# Substitutions in an antibody Fv directed at a divergent AAA domain protein

The target was a divergent AAA domain protein from Lachnospiraceae, or possibly one domain of it: MPINADNLSKSADKVSKNADNLSAQYRLILNYVKENKKITSHQAELLLKVKQRRAREILSKMTQSGMLKKQGAYRSTIYVMNDRM

The starting Fv, with its heavy (HC) and light (LC) chains each numbered sequentially, was: VH: QVQLQESGPGLVAPSQSLSITCTVSGFSLTSYHVNWVRQPPGKGLEWLGMIKSDGITYYNSALKSRLSISKDNSKSQVFLKMNSLHTDDTARYYCARIDSNGDNYWGQGTTLTVSS VL: DIVLTQSPASLSASVGETVTITCRASGNVGPFLAWYQQKQGKSPQLLVYYALVLADGVPSRFSGSGSGTQYSLKINSLQPDDFGSYYCQHSYSFPWTFGGGTKLEIK

In silico complex, binder last:
């Protein structure tokens, strides 16, 4: 359990590394979808160890950027790789 | 398991036509796309075109007037034909399965030399 | 057509160094950008696809980054096996195109 790892000298590094952390989260999700064909917001929550709101936020950004495609509605929402071929 | 293998004439005179065959195994041509890529000696990779599982084709814009890609699903063969050959068409020609999920399989390539 | 411009065209580096190769696209290709390694006399091998995802069996010292029109391949702690040519390639739209390549040589 990290003791406030965010508030030591890592605060300045954390700001400069926010883009790096987001890339790492994207890679984890993309690897999961590669292996499992799809991901839900709950699976992303567990995979990234973040709260559900944050997981949905990340998945939404990935969908906006074209990395994922959202399918289904409401309770059946899944995210799959976006294939332009 | 999954394999692609190119076979072609090796040496062709300028102005003649090329025909190269890609024989595939371990997958069905009705389920996957196949790409053609070439590489002149000492130079980079150049995408030539694709035939999709449903038979639709796409071509390199600069070469499309000279290229034709077709296939025979029952024989597991994809064909590349190129007309009006130039010495600049000298290259190693590859067929490849390049899937959106990161599966990626290439043949060993076959060398075409265009020389008088 | 989308043109991919790789930089540098060649570089020399020593085992243990970290290098970065860049690929600039003439239009948005994200995230449909791949990196290939080609060793002399061999067929190309996929390293990275979808801009960020390592292909199976690729060591974690390789990493892809970027979005939109700007992409990079980083190789940490170069090994002797890493020397060869590297190509970026987009599958965003037809026609597909490769970058011009980067030759990575041992110093």
């Amino acid at each position: 359990m990290p003791i406030n790892a965010d508030n030591l000298s890592k605060s300045a590094d954390k700001v400069s590394k926010n883009a790096d952390n987001l890339s790492a989260q994207y890679r984890l999700i993309l690897n999961y979808v590669k292996e499992n064909k799809k991901i839900t917001s709950h699976q992303a929550e567990l995979l990234l160890k973040v709260k559900q709101r944050r997981a949905r936020e990340i998945l939404s950004k990935m969908t906006q950027s074209g990395m994922l495609k959202k399918q289904g509605a409401y309770r059946s929402t899944i995210y799959v790789m976006n294939d332009r071929m | 398991q999954v394999q692609l293998q190119e076979s072609g004439p090796g040496l062709v005179a300028p102005s003649q036509s090329l025909s190269i065959t890609c024989t595939v195994s371990g997958f069905s041509l009705t389920s996957y796309h196949v790409n053609w890529v070439r590489q002149p000696p000492g130079k980079g990779l150049e995408w030539l075109g694709m035939i999709k599982s449903d038979g639709i084709t796409y071509y390199n814009s600069a070469l499309k007037s000279r290229l034709s890609i077709s296939k025979d699903n029952s024989k597991s063969q994809v064909f590349l034909k190129m007309n009006s050959l130039h010495t600049d068409d000298t290259a190693r020609y590859y067929c490849a399965r390049i899937d959106s999920n990161g599966d990626n399989y290439w043949g060993q390539g076959t060398t075409l030399t265009v020389s008088s | 057509d989308i043109v991919l411009t790789q930089s540098p065209a060649s570089l020399s580096a020593s085992v243990g160094e970290t290098v970065t190769i860049t690929c600039r696209a003439s239009g948005n290709v994200g995230p449909f950008l791949a990196w290939y390694q080609q060793k002399q006399g061999k067929s190309p091998q996929l390293l990275v696809y979808y801009a960020l995802v390592l292909a199976d069996g690729v060591p974690s010292r390789f990493s892809g980054s970027g979005s939109g029109t700007q992409y990079s391949l980083k190789i940490n702690s170069l090994q002797p096996d890493d020397f060869g040519s590297y190509y970026c390639q987009h599958s965003y739209s037809f026609p597909w195109t490769f970058g011009g390549g980067t030759k990575l040589e041992i110093k």

All structures, and all gains, losses and neutral effects on binding, were computed rather than measured.

(1) The HC S100R mutant was predicted to associate with the target more readily than the starting design. In CDR-H3, serine had hydrogen-bonded to target D83 and rested against it, whereas the longer arginine lay against target M85. Nearby, HC N101 met target K34, and HC D103 formed a salt bridge with that lysine. These gains may have outweighed the loss of LC contacts with target R27, N82 and R84. The mutant became the running best.

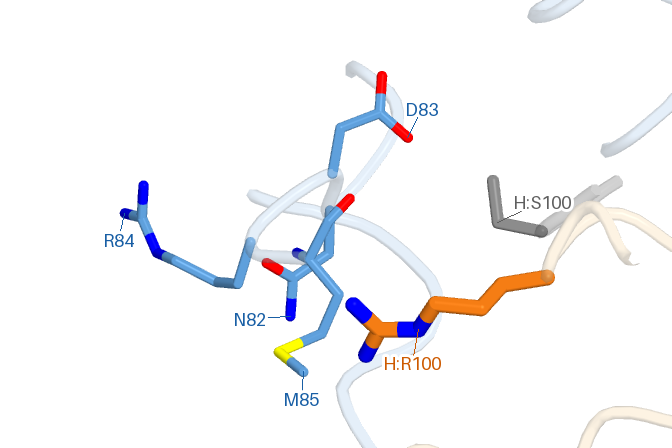
HC S100R beside target N82, D83, R84 and M85, with the earlier binder overlaid on the new pose, the old side chain gray, the new one orange and target residues blue. The close-ups each come from a single predicted structure, whose polar contacts are dashed; the text counts only contacts that most of the models share.

(2) LC P31A did essentially nothing to modelled binding relative to the running best. The CDR-L1 proline had touched target S65, G66 and M67, and alanine retained S65 and M67. The proline ring therefore seemed dispensable, but the substitution offered no advantage and was not kept.

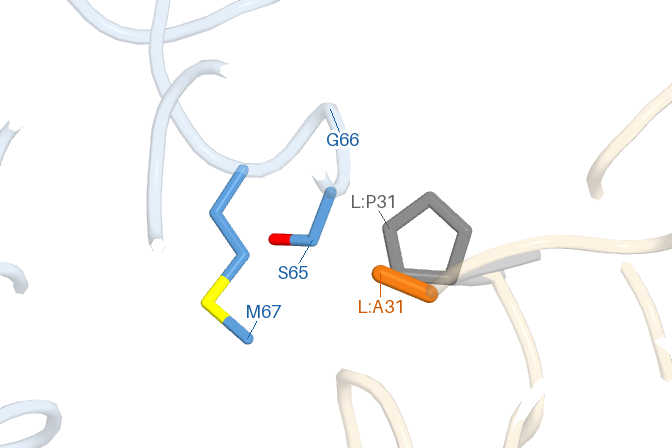
LC P31A with target S65, G66 and M67.

(3) The computed effect of HC H33N on binding was neutral. Histidine in CDR-H1 had only grazed target M85, and the smaller asparagine made no lasting contact, so there was probably little to lose. The running best was unchanged.

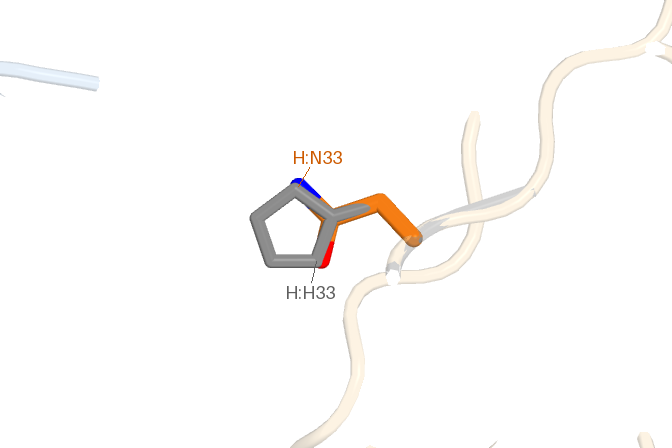
HC H33N, with the earlier binder overlaid on the new pose and no target residue near enough to draw.

(4) HC I98L/LC L52M was expected to make binding stronger. HC residue 98, in CDR-H3, had no persistent target contact in either form. In CDR-L2, leucine had lain against target Y26 and M67; methionine lay along the helical residues L22, S23 and Y26 and preserved the backbone hydrogen bond to S23. New hydrogen bonds joined HC H33 to the target M85 backbone and LC D56 to target N31. The flexible, unbranched methionine may have fitted the helix better, although neither substitution was tested alone. Both were carried forward.

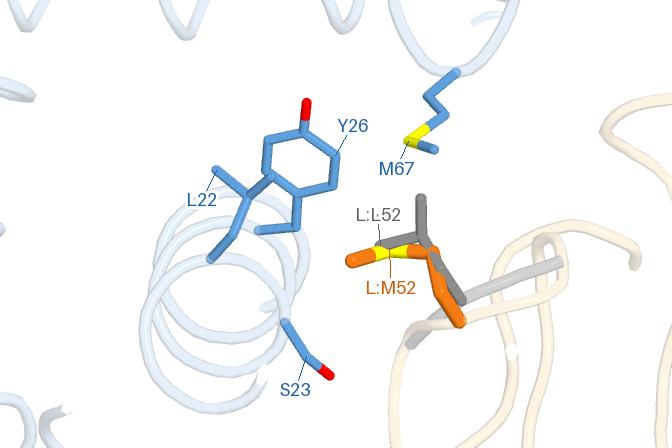
LC L52M with target L22, S23, Y26 and M67.

(5) The LC Y92L mutant was predicted to bind about as tightly as the running best. Tyrosine and leucine at this CDR-L3 position each only brushed target M85, suggesting that the aromatic ring contributed little in this pose. Tyrosine was retained.

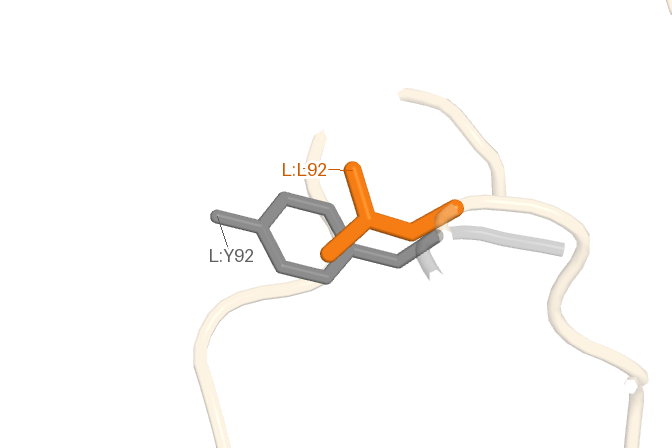
LC Y92L, with no target residue near enough to draw.

(6) The LC V53I/S93N mutant was modelled as associating less readily than the running best. Valine in CDR-L2 had nestled against target Y26, R27 and L30, but isoleucine reached only L30. In CDR-L3, asparagine lost the serine's marginal contact with target M85. The binder shifted, gaining LC contacts with target K34, G66 and M67 while HC N101 released target K34 and HC H33 lost its bond to M85. The extra carbon of isoleucine may have fitted poorly against the helix, though LC S93N could also have contributed. Neither was kept.

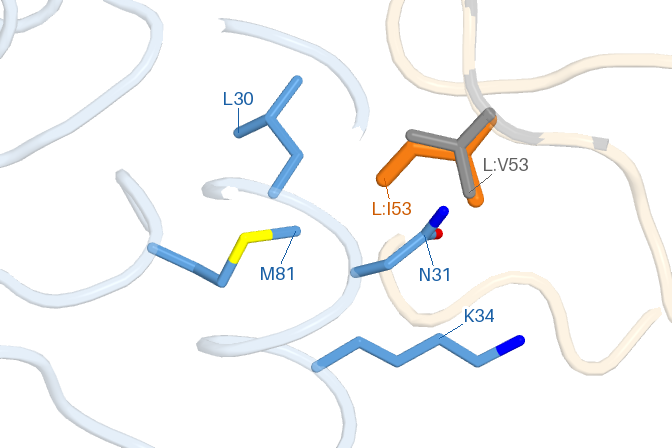
LC V53I with target L30, N31, K34 and M81, the earlier binder overlaid on the new pose.

(7) HC R100K/LC V53P greatly reduced predicted binding. Lysine still lay against target M85, but proline kept only L30 of the valine's helical partners. The hydrogen bonds from HC H33 to target M85 and from LC D56 to target N31 disappeared, as did the contact of LC W96 with M85. New contacts with target K34, G66 and M81 evidently did not compensate. Proline restricts the backbone and might have distorted CDR-L2, but this mutant alone could not separate the two substitutions. The running best stood.

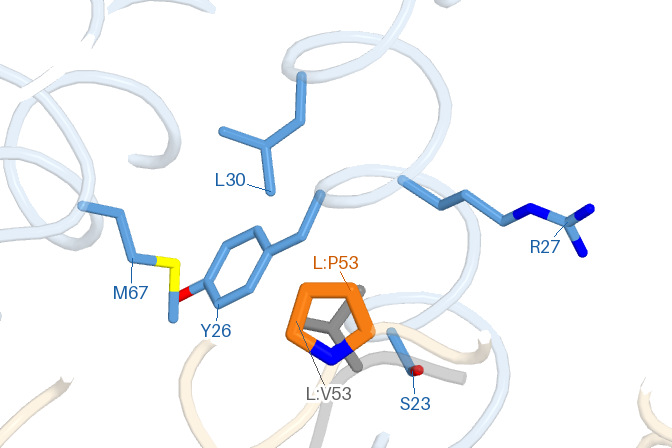
LC V53P with target S23, Y26, R27, L30 and M67.

(8) The effect of HC N101I/LC V53I, judged against the running best, was a large reduction in computed binding. The CDR-H3 asparagine had contacted target K34 and M81, with a backbone hydrogen bond to K34; isoleucine merely skimmed M81 and D83. LC I53 again touched only target L30. The pose moved, and HC D103 lost its salt bridge to target K34. Both mutants containing LC V53I had thus shifted and loosened the CDR-H3 hold on that lysine, and the loss of a polar residue at HC 101 may have deepened the penalty here. Both substitutions were discarded.

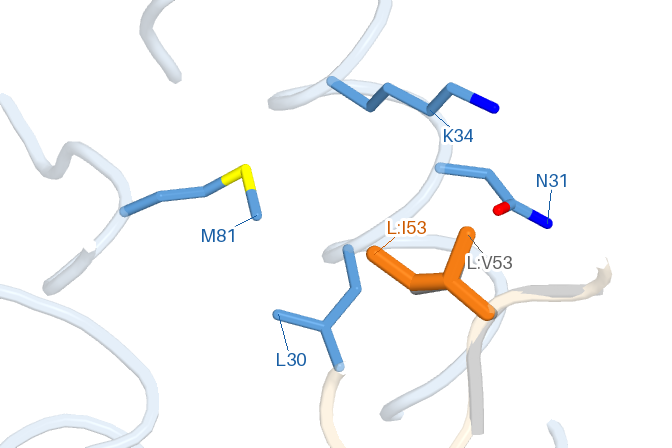
LC V53I near target L30, N31, K34 and M81, with the earlier binder superimposed on the new pose.

(9) HC R100K alone was expected to make binding weaker. Lysine maintained contact with target M85 and added a hydrogen bond to the target R84 backbone, yet M85 lost its hydrogen bond with HC H33 and its contact with LC W96. Positive charge was apparently insufficient, and the broader guanidinium group of arginine may have helped position the target's C-terminal residues. The decline was smaller than in mutant 7, implying that LC V53P had done additional harm there. Arginine was retained.

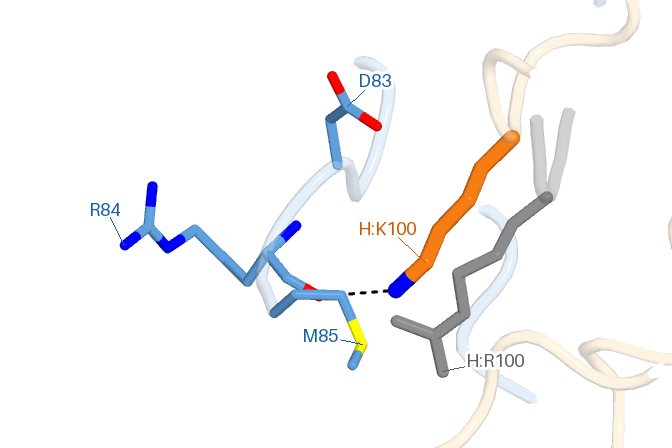
HC R100K with target D83, R84 and M85.

(10) The LC M52F/Y92Q mutant was predicted to bind less tightly than the running best. Phenylalanine reproduced the methionine's contacts with target L22, S23 and Y26, and glutamine, like tyrosine, scarcely reached target M85. However, the binder moved and LC W96 parted from M85. The contacts at the substituted positions did not explain the decline, although a rigid ring might have required some repositioning against the helix. The pair was not adopted.

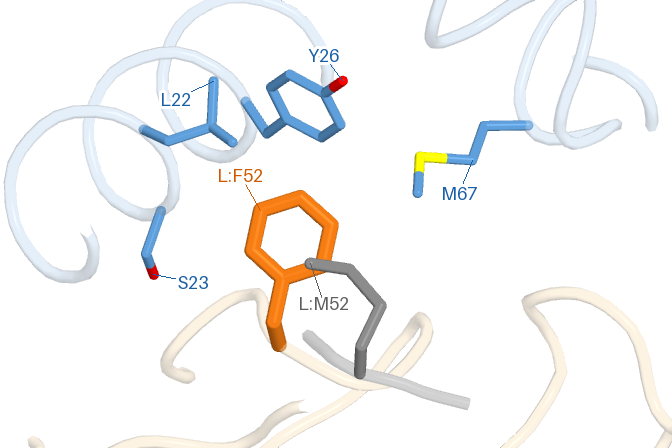
LC M52F with target L22, S23, Y26 and M67.

(11) The HC Y32H/N101Q mutant was modelled as associating more readily than the running best. HC residue 32, in CDR-H1, made no stable target contact before or after. Glutamine at HC 101 stayed against target K34 and M81 without the earlier backbone hydrogen bond. HC D99 gained a salt bridge to target K34, and LC P31 gained target G66 and M67, while HC H33, LC Y49 and LC D56 lost interactions. The longer amide may have allowed better charge pairing around the lysine, but its contribution was not isolated. Both substitutions entered the running best.

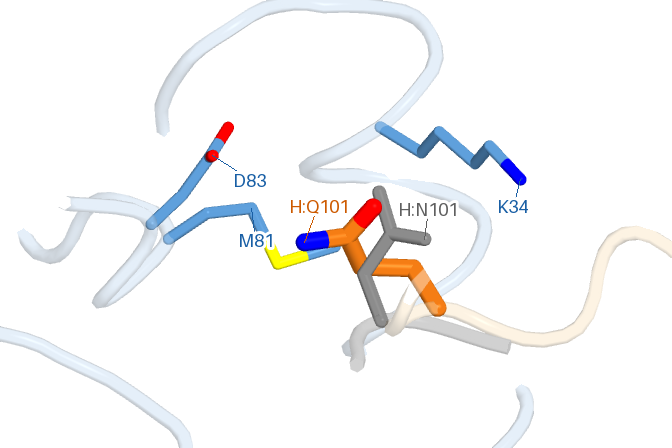
HC N101Q with target K34, M81 and D83.

(12) HC D103E/LC V53D sharply reduced predicted binding. HC D103 in CDR-H3 had formed a salt bridge with target K34, and LC V53 had sat against target Y26, R27 and L30. The mutant could not be placed reliably on the target, so its contacts were unknown. Burying a carboxylate beside leucine and tyrosine would plausibly be costly, and the longer glutamate might also have disturbed the salt bridge. Neither substitution was carried forward.

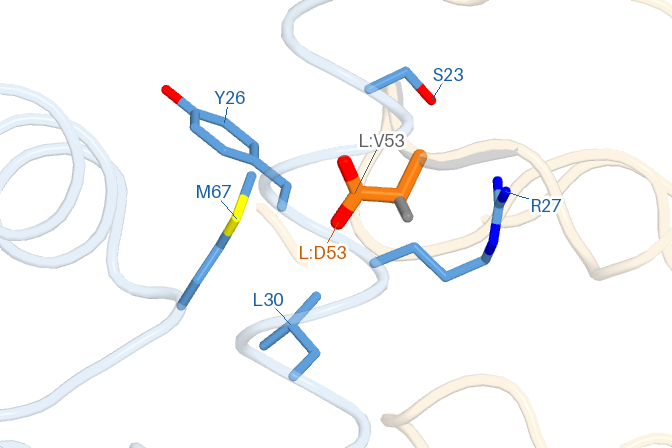
LC V53D with target S23, Y26, R27, L30 and M67, the mutant overlaid on the earlier design's pose.

(13) The computed effect of LC F32D on binding was an improvement. The CDR-L1 phenylalanine had made only glancing contact with target G66 and N82, whereas aspartate formed a salt bridge with target R84. LC Y92 also settled against R84 and made a backbone hydrogen bond to it, and LC Y49 regained target L30, although LC P31 and M52 lost target M67. Exchanging an underused ring for a complementary charge probably secured the target's C-terminal loop. This mutant became the running best.

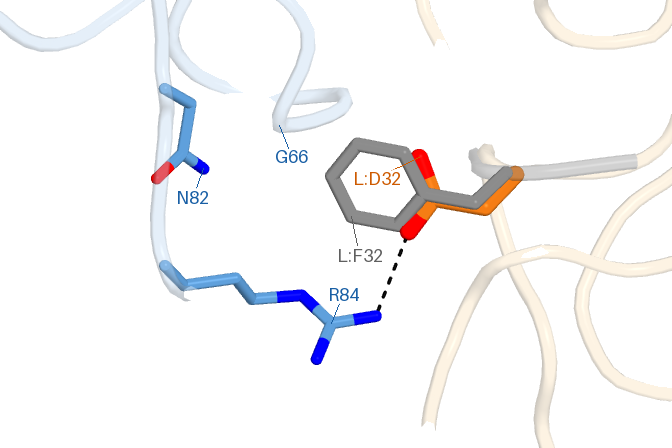
LC F32D with target G66, N82 and R84.

(14) LC F94H was expected to make binding neither stronger nor weaker. Either ring at this CDR-L3 position rested on target M85, suggesting that both supplied an adequate flat surface. HC R100 lost a hydrogen bond to the target N82 backbone without evident cost. Phenylalanine was retained.

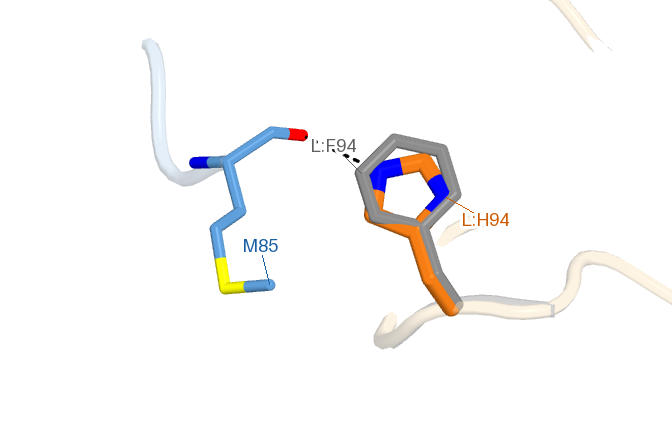
LC F94H with target M85, the earlier binder overlaid on the new pose.

(15) The HC R100Y mutant was predicted to bind far less tightly than the running best. Arginine had touched target M85 and hydrogen-bonded to the N82 backbone, despite lying near the like charge of target R84. Tyrosine removed that repulsion, bonded to the N82 and R84 backbones and lay against D83, R84 and M85. Elsewhere, however, hydrogen bonds from HC K52 to target M85 and from LC Y92 to target R84 were lost, along with the contact of LC P31 with target S65. The ring may have gained its contacts at the expense of others, though this did not fully explain so large a decline. It was not kept.

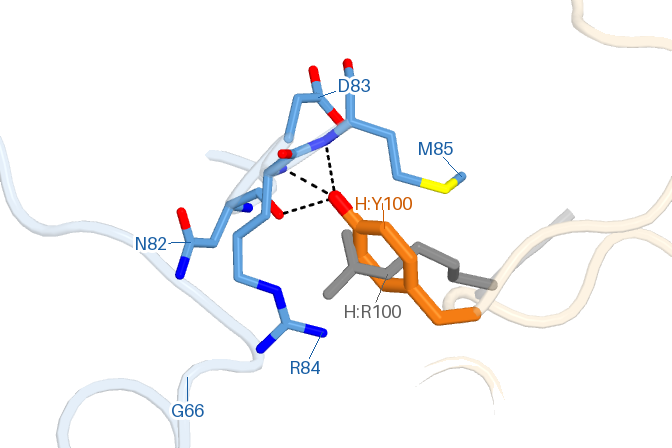
HC R100Y with target G66, N82, D83, R84 and M85.

The best design overall was mutant 13, which combined HC Y32H/I98L/S100R/N101Q with LC F32D/L52M. Its predicted binding was far better than that of the starting Fv, and its interface was modelled with confidence.

Its sequence was: VH: QVQLQESGPGLVAPSQSLSITCTVSGFSLTSHHVNWVRQPPGKGLEWLGMIKSDGITYYNSALKSRLSISKDNSKSQVFLKMNSLHTDDTARYYCARLDRQGDNYWGQGTTLTVSS VL: DIVLTQSPASLSASVGETVTITCRASGNVGPDLAWYQQKQGKSPQLLVYYAMVLADGVPSRFSGSGSGTQYSLKINSLQPDDFGSYYCQHSYSFPWTFGGGTKLEIK

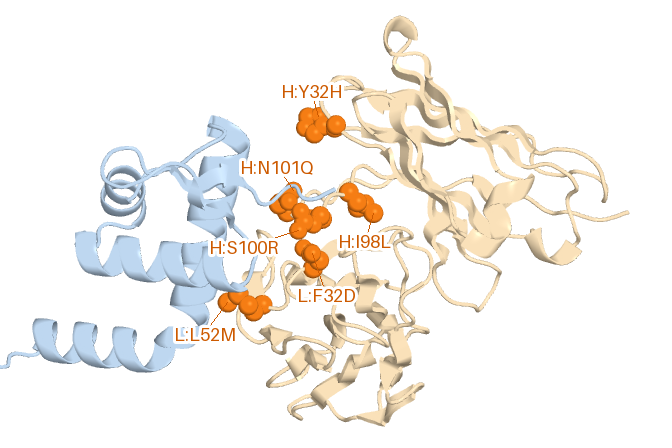
The whole final complex, with the target pale blue, the binder pale orange and side chains that differ from the start shown as orange spheres.

Along the target helix bearing S23, Y26, R27 and L30, the predictions favored closely fitted nonpolar side chains in CDR-L2: a flexible methionine at LC 52 and a compact valine at LC 53, supported by LC Y49 and Y50 and by backbone hydrogen bonds from LC L54. Around target K34 they favored the acidic HC D99 and D103, with a polar glutamine at HC 101. The methionine and glutamine each arrived with a second substitution, so their individual value remained an inference. At the target's C terminus, single substitutions supported arginine at HC 100 and an aspartate at LC 32 facing target R84, while HC K52 and the rings of LC F94 and W96 held target M85.

The predictions tolerated the substitutions tested singly at HC 33 and LC 31, 92 and 94. They disfavored lysine or tyrosine in place of HC R100, the LC M52F/Y92Q pair, and every mutant that replaced LC V53, whether with isoleucine, proline or aspartate, although that valine was never changed alone. Added contacts at one position were not favored when the surrounding hold on target K34, R84 or M85 was substantially loosened.